Researcher: The target is gluconate 2-dehydrogenase subunit 3 from Alteromonadaceae: MYRYLLSCLLFISTLTIAQTDAPADQVVTVAGKSFLKSNFEQPAKKDEQDEENNQLRQDIFYFSQVNAFVLRTLVEDYAEHNQITPKPEHVEGFKQAYASAGLSEEKLASLANFNALRFATDKHMYEQLGGRVVFDQGHPKMPIEAYSKLLMTYKQSGRLVFHEQKYESLFWKSLERPDALEIPPQDVKYDSPWWMSVAR

The starting nanobody, numbered sequentially along its chain, is: EVQLVESGGGLVQPGGSLRLSCAASGFSIHLFTMHWVRQAPGKGLEWIGRISIIGITSYAPSLKSLVTISRDNSKNTLYLQMNSLRAEDTATYYCVRNGLDGFSYDEYHWGQGTTVTVSS

This is the structural model for those sequences.
Amino acid sequence: MYRYLLSCLLFISTLTIAQTDAPADQVVTVAGKSFLKSNFEQPAKKDEQDEENNQLRQDIFYFSQVNAFVLRTLVEDYAEHNQITPKPEHVEGFKQAYASAGLSEEKLASLANFNALRFATDKHMYEQLGGRVVFDQGHPKMPIEAYSKLLMTYKQSGRLVFHEQKYESLFWKSLERPDALEIPPQDVKYDSPWWMSVAR
Amino acid sequence: EVQLVESGGGLVQPGGSLRLSCAASGFSIHLFTMHWVRQAPGKGLEWIGRISIIGITSYAPSLKSLVTISRDNSKNTLYLQMNSLRAEDTATYYCVRNGLDGFSYDEYHWGQGTTVTVSS
Repeated sequence: MYRYLLSCLLFISTLTIAQTDAPADQVVTVAGKSFLKSNFEQPAKKDEQDEENNQLRQDIFYFSQVNAFVLRTLVEDYAEHNQITPKPEHVEGFKQAYASAGLSEEKLASLANFNALRFATDKHMYEQLGGRVVFDQGHPKMPIEAYSKLLMTYKQSGRLVFHEQKYESLFWKSLERPDALEIPPQDVKYDSPWWMSVAR
Repeated sequence: EVQLVESGGGLVQPGGSLRLSCAASGFSIHLFTMHWVRQAPGKGLEWIGRISIIGITSYAPSLKSLVTISRDNSKNTLYLQMNSLRAEDTATYYCVRNGLDGFSYDEYHWGQGTTVTVSS
């Protein structure tokens, strides 16, 4: 299930304080920012006569949105707290590497900025917290153990709250990544983002 | 427009082999991690494996000895080779393009699928 994690995030401004006190609409809250049931996007229907498969696709799609919100919000909050910003050359390199990927200019710029921010943030997290680094889809040098340590700190301090238990269980299982390729510590290098080598 | 079109499915006897193809258009497959996923009738989605942008493959442990993922960048085509097919391999098989943000779901693009039936 977790191997089908997809990318879509409702971006919440860091200057806006969430004013929700656990209403019935909340799904998860991270660093004072909430994902609401009304924020779910619906999957495209594949076969209206296959209700079981449509329900499974919806469940995966919903979990993926929740997972993406948690991880993206963590990255943004950590970066803000540690005064981390994306390097302009990494942003531009991403735009160049993916200029012909069928993306609107707005979407490409959004992805470029976030990926550059996440790379700089991952580097800092790994330097501070260490641990396992995995090669994974869309996140080739993910410091997964650093993420897990940080997320547990957020949970213990009340800055990560799942309001629906099913999403919390799935989320923590998704961080185990038992089928991921581990990068040996001596090979973990954060010299350059992965897209800079394809930006030629 | 991004499109993924799977082909090569059909009826195959147990013990047989089959190669599925996924023709991509609207993007270059070598710029994305690509996945194969299947869904047996009445079952959940099962991840089969992936090939990264640098060509590193990874497979579900239960399938590792039975499948091989490859790509031909000049044909913009992803392949799934399946060997020693069993009845439980009966499923619809999908190729999936990875997102460029590993967190966001809307970057993943799915093909329509091709059906494999393993039956004597």

Modeller: All structures and substitution effects here are computed predictions rather than measurements.

Researcher: The first mutant carries R50Y, L100D, S104D and Y105W. Binder Arg50 salt-bridges target Asp136, while Leu100 rests against target Phe94, Tyr98 and Leu111. Ser104 grazes the target, and Tyr105 meets its Ser7 and Phe61. Is complex formation favoured or disfavoured?

Modeller: Disfavoured, in the prediction, and no reliable pose emerges. Aspartate at 100 may suit that hydrophobic patch poorly, though any of the four could contribute.

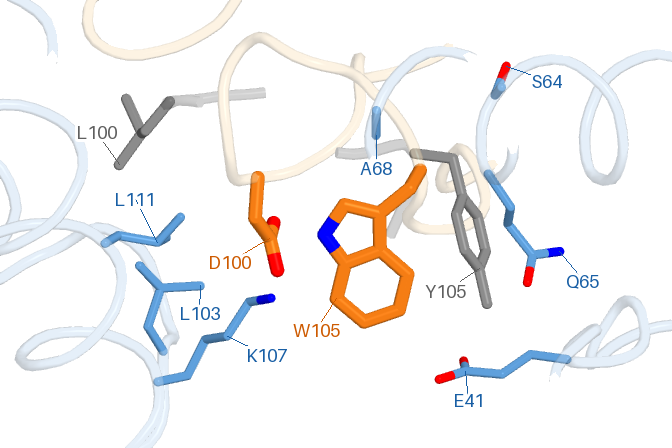
Y105W and L100D near target Gln65 and Leu111, with old side chains gray, new ones orange and target residues blue. In every panel, a dashed line is a polar contact in that particular model; the text follows the consensus of the predictions, so the two can differ.

Researcher: Characterise the binding outcome of G26F, F103V, Y105W and D106S. Binder Phe103, in CDR3, fills a pocket including target Leu71, Arg72, Phe114 and Tyr147. Tyr105 meets target Phe61, while Gly26 and Asp106 make little contact.

Modeller: Impaired binding is predicted, with the nanobody's placement uncertain. Valine may be too small to fill the pocket.

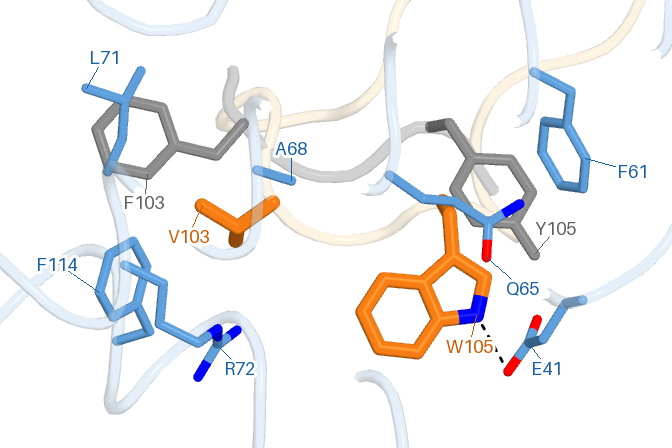
F103V and Y105W with target Phe61, Leu71, Arg72 and Phe114.

Researcher: Rate I54F with N98G. Binder Ile54, in CDR2, has no stable contact, and Asn98 brushes target Gln137 and Gly138.

Modeller: Most likely neutral for predicted binding, so the baseline stays. Phe54 reaches target Phe135, Pro140 and Trp194, but binder Asp101 loses its salt bridge to target Arg118, perhaps cancelling the benefit.

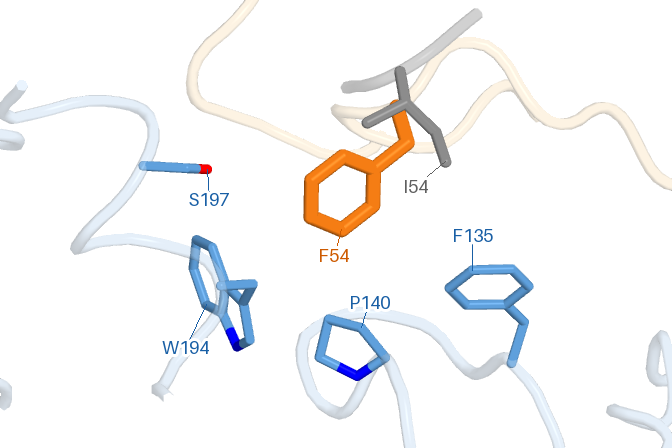
I54F with target Phe135, Pro140 and Trp194.

Researcher: Do G102F and S104I favour complex formation? In CDR3, Gly102 skims target Arg118, Gln137 and Gly138, and Ser104 skims target Ala68 and Arg72.

Modeller: They are predicted to disfavour it, leaving no trustworthy pose. Bulky neighbours might keep binder Phe103 from seating in its pocket.

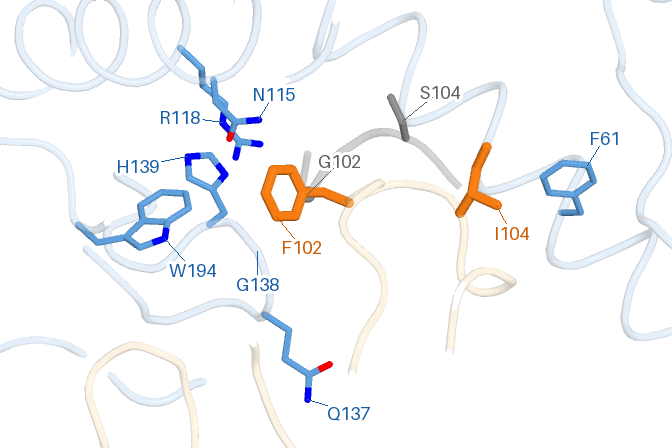
G102F and S104I with target Arg118, Gln137 and Gly138.

Researcher: What happens to binding with R50K, S52Q, I53T and L100P? Binder Arg50, Ser52 and Ile53 meet target Asp136, Phe135 and Trp194 respectively, and Leu100 covers the hydrophobic patch.

Modeller: Predicted binding is impaired, and the arrangement is unresolved. Proline may distort CDR3, or the more polar residues at 52 and 53 may suit the target's aromatic rings less well.

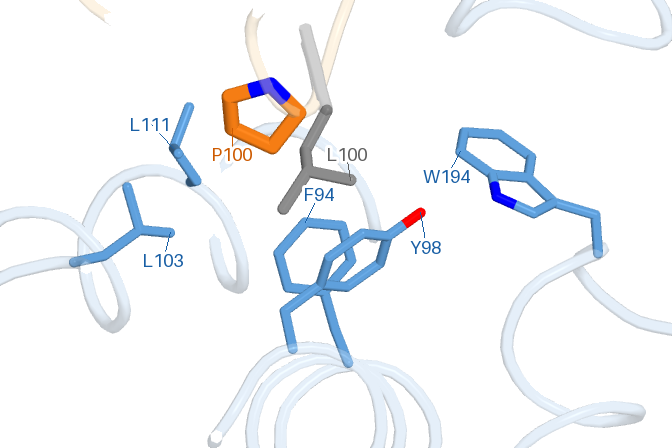
L100P with target Phe94, Tyr98 and Leu111.

Researcher: Rate T33P, I54F, S104D and Y105P. Binder Thr33 grazes target Gln137, Ile54 lacks a steady partner, Ser104 skims target Ala68 and Arg72, and Tyr105 meets target Ser7 and Phe61.

Modeller: Most likely very beneficial to predicted binding, and this becomes the baseline. The pose shifts. Pro33 lies against target Gln137, Phe54 against target Phe135, Pro140 and Trp194, and Pro105 against target Gln65 and Ala68. Asp104 salt-bridges target Lys107, and binder Ser28 gains hydrogen bonds to target Ser100. The prolines may hold their loops in a fitting shape, but no substitution can take sole credit.

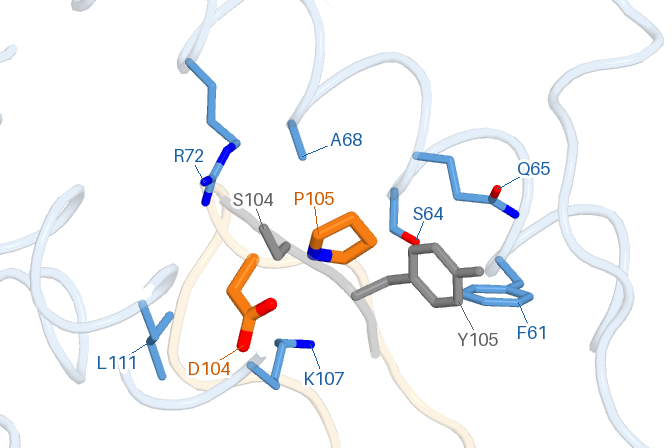
Y105P and S104D with target Gln65, Ala68 and Lys107.

Researcher: Is the complex favoured by R50N, R97M, D101I and D106G? Binder Arg50 now meets target Gln137, and Asp101 salt-bridges target Arg118. Arg97 and Asp106 make only glancing contact.

Modeller: It is strongly disfavoured in the prediction. The pose moves, with Ile101 against target Phe94, Tyr98 and Leu111, and Asn50 hydrogen-bonding to target Gln137. Binder Gly102 and Phe103 lose their backbone hydrogen bonds. Exchanging a charge for a hydrophobic group may pull CDR3 out of register.

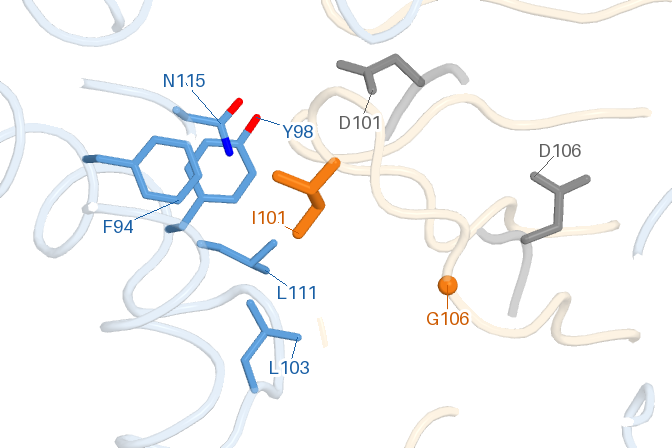
D101I and D106G near target Phe94, Tyr98 and Leu111, with the old binder laid onto the new pose.

Researcher: Characterise binding with S28R, F32W, S52M and D101Q. The original binder residues engage target Ser100, Ala101, Phe135 and Arg118 respectively.

Modeller: Greatly impaired, by prediction, with no dependable pose. Glutamine cannot keep the salt bridge, and the three larger side chains may crowd their sites.

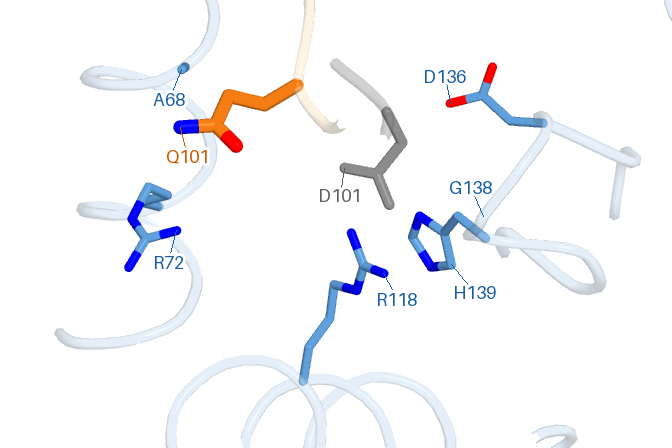
D101Q near target Arg118 and Gly138, with the mutant laid onto the earlier pose.

Researcher: Rate N98G with G102P. Binder Asn98 has no steady partner, while Gly102's backbone hydrogen-bonds to target Asn67.

Modeller: Most likely very harmful to predicted binding. Gly98 remains out of contact, and Pro102 only grazes target Asn67 and its surroundings. Proline lacks an amide hydrogen and restricts the backbone, either of which could cost that bond.

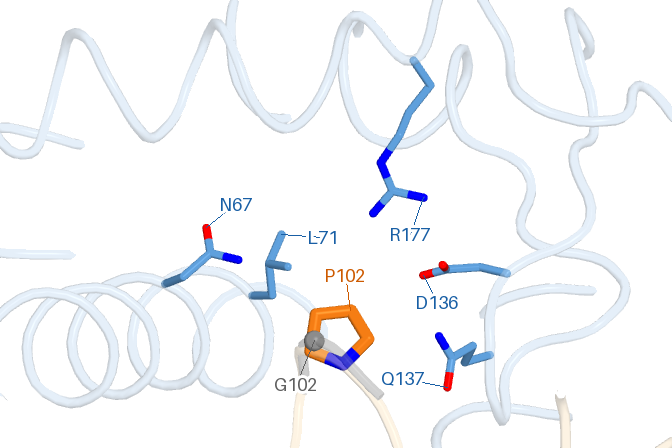
G102P with target Asn67, Asp136 and Gln137.

Researcher: Do D101T and G102P favour the complex? They replace the binder's partners for target Arg118 and Asn67.

Modeller: Formation is predicted to be disfavoured. Thr101 still touches target Gly138, but both the salt bridge and the hydrogen bond disappear, plausibly explaining the decline. Binder Asp104 also switches from target Lys107 to Arg72.

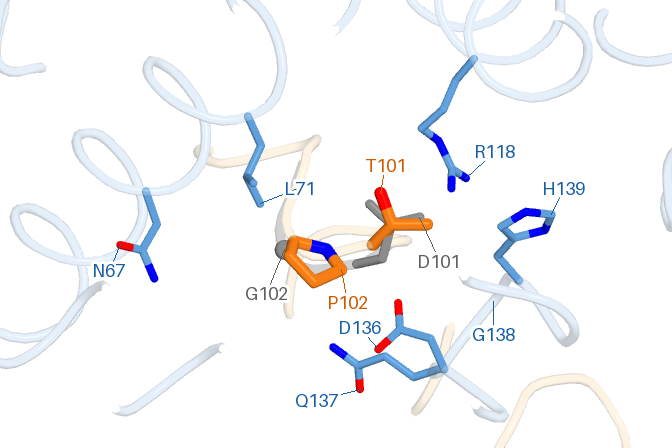
D101T and G102P with target Asn67, Arg118 and Gly138.

Researcher: How does binding fare with S58D and D101T? Binder Ser58, in CDR2, has no lasting contact, and Asp101 pairs with target Arg118.

Modeller: Impaired binding is expected. Asp58 reaches target Tyr2, while Thr101 again forms no salt bridge. Because Gly102 is intact here, the missing charge at 101 becomes a stronger suspect.

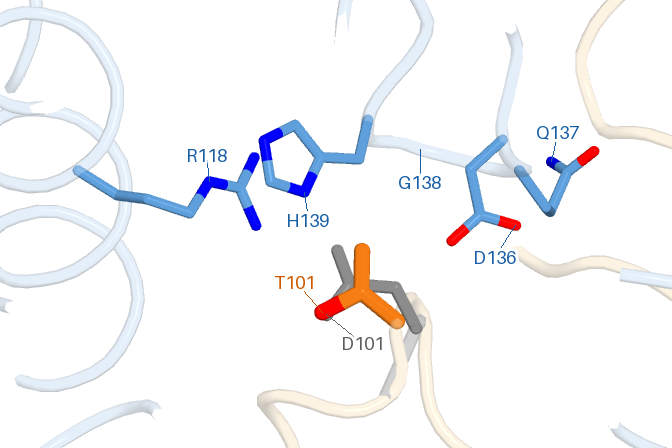
D101T with target Arg118, Gly138 and His139.

Researcher: Rate N98G with D101T, changing the binder's unengaged Asn98 and that same salt-bridging aspartate.

Modeller: Very harmful, most likely, to modelled binding. Thr101 makes only faint contact, and binder Tyr108 loses its packing against target Ile60 and Phe61. Glycine may loosen a loop already missing an anchor.

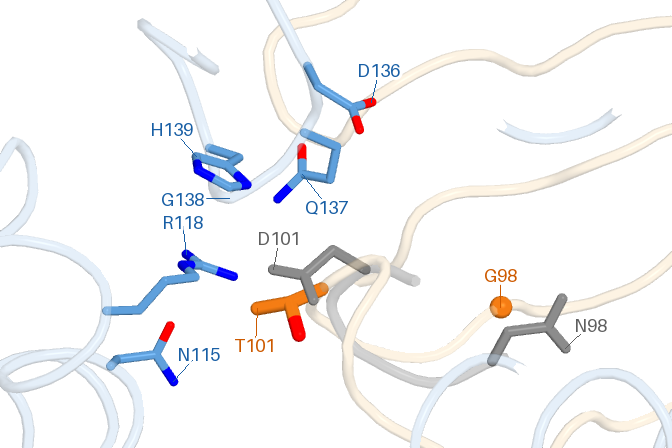
D101T and N98G with target Asn115, Arg118 and Gln137.

Researcher: Is formation favoured by F54D, L100I, D104S and Y108L? Binder Phe54 covers target Phe135, Pro140 and Trp194, and Leu100 meets target Phe94 and Tyr98. Asp104 pairs with target Lys107, and Tyr108 lies on target Ile60 and Phe61.

Modeller: Strongly disfavoured, the prediction says. Asp54 and Leu108 scarcely reach the target, Ile100 meets its Tyr98 and Leu111, and Ser104 hydrogen-bonds to its Arg72. Replacing a ring with a charge beside a nonpolar surface, at 54, is one plausible cost.

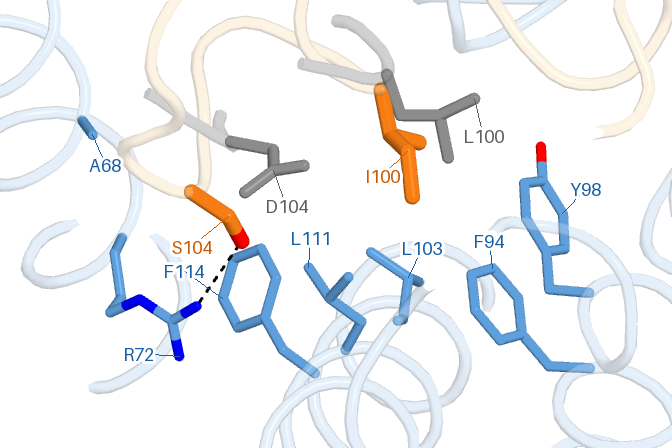
L100I and D104S with target Arg72, Tyr98 and Leu111.

Researcher: Characterise L31V with D106S. Binder Leu31, in CDR1, nestles against target Tyr98, Ser100 and Ala101, with a backbone hydrogen bond to that tyrosine. Asp106 brushes target Phe61.

Modeller: Predicted binding is greatly impaired, and no convincing placement results. The shorter, beta-branched valine may fit poorly, although losing the charge at 106 could also matter.

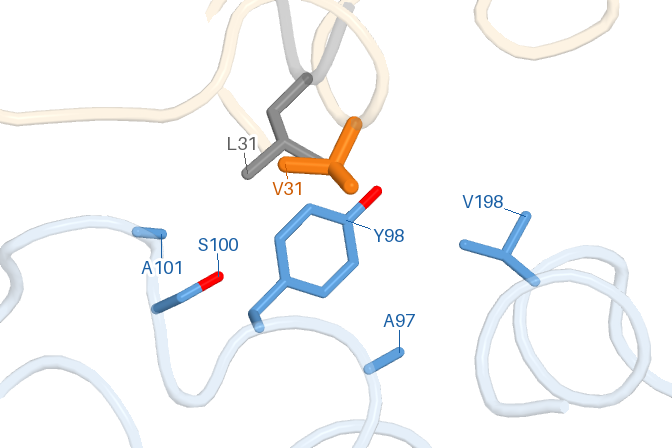
L31V with target Tyr98, Ser100 and Ala101.

Researcher: Rate P33R, D101F, F103T and Y108T. Binder Pro33 touches target Gln137, Asp101 pairs with target Arg118, Phe103 fills the pocket, and Tyr108 meets target Ile60 and Phe61.

Modeller: Most likely very harmful to predicted binding. The pose is too uncertain to read, but removing both the charge and the pocket-filling ring probably unseats CDR3.

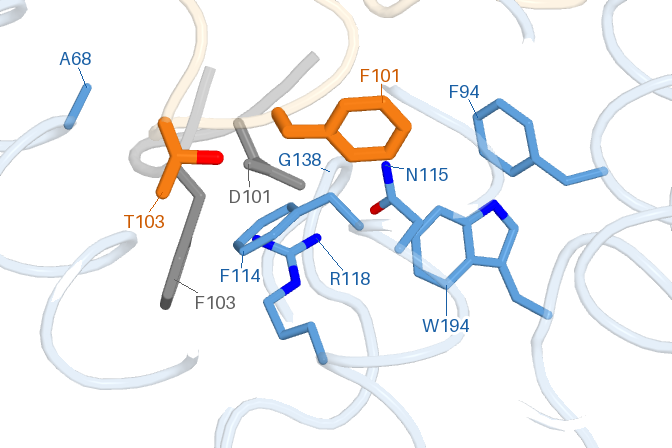
F103T and D101F with target Phe114, Arg118 and Gly138.

Researcher: Do N98G and Y108P favour the complex? Binder Asn98 lacks a stable partner, and Tyr108 rests on target Ile60 and Phe61.

Modeller: They are predicted to favour it, and both join the baseline. Gly98 has no steady contact, and Pro108 merely grazes target Phe61. Elsewhere, binder Arg97 hydrogen-bonds to target Ala101's backbone and binder Gly102 to target Asp136, although Asp104 loses its salt bridge. The gain may come from reshaping CDR3. N98G also appears in neutral and poorer mutants, so any benefit from it seems to depend on context.

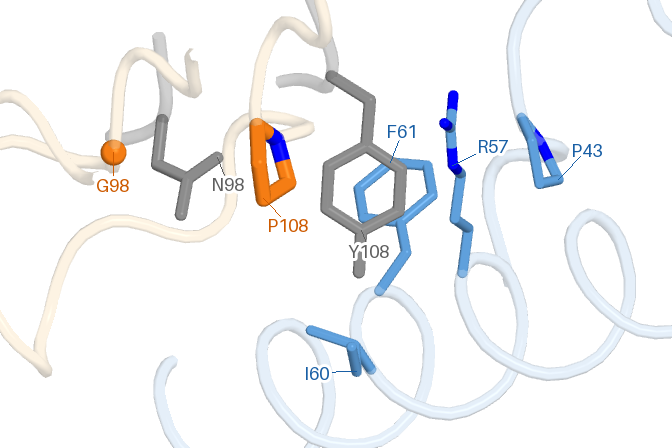
Y108P and N98G with target Pro43, Ile60 and Phe61.

Researcher: Characterise binding with I29L, P33T, P105Y and D106E. Binder Ile29 has no regular contact, Pro33 meets target Gln137, Pro105 meets target Ala68 and Arg72, and Asp106 skims target Lys107.

Modeller: Impaired, as modelled. Thr33 hydrogen-bonds to target Gln137, Tyr105 meets target Gln65 and Ala68, and Glu106 salt-bridges target Lys107. However, binder Arg97, Leu100 and Asp101 each lose a contact. The prolines' control of loop shape may be worth more than the added polar bonds.

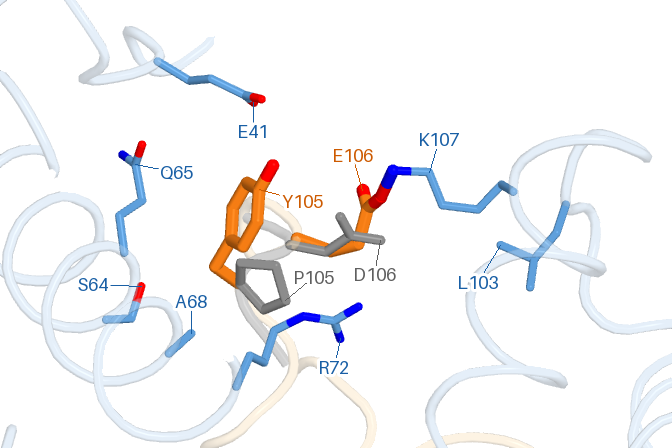
P105Y and D106E with target Gln65, Ala68 and Lys107.

Researcher: Which design is best overall?

Modeller: The one carrying T33P, I54F, N98G, S104D, Y105P and Y108P. It has a confidently modelled interface and is predicted to bind far better than the start: EVQLVESGGGLVQPGGSLRLSCAASGFSIHLFPMHWVRQAPGKGLEWIGRISIFGITSYAPSLKSLVTISRDNSKNTLYLQMNSLRAEDTATYYCVRGGLDGFDPDEPHWGQGTTVTVSS

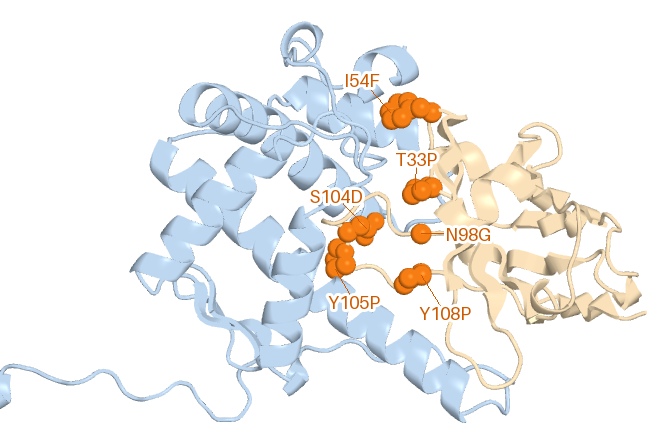
The final complex, with the target pale blue, the binder pale orange and side chains that differ from the start as orange spheres.

Researcher: What does this target want from a binder?

Modeller: Every mutant combines substitutions, so individual roles are inferred. In CDR3, the predictions favour hydrophobic Leu100 against target Phe94 and Tyr98, acidic Asp101 opposite target Arg118, small Gly102 bonding through its backbone to target Asn67 and Asp136, and aromatic Phe103 in the pocket around target Leu71 and Phe114.

Around that core, they favour binder Ser28 and Leu31 along target Tyr98 to Ala101, and a ring at 54 against target Phe135, Pro140 and Trp194. Prolines at binder positions 33, 105 and 108 appear to support the fit.

They argue against removing the binder's charge at 101, shrinking 103, putting proline or bulk at 102, or placing aspartate at 54 or 100. New contacts alone do not ensure better predicted binding, especially when they disturb the CDR3 core.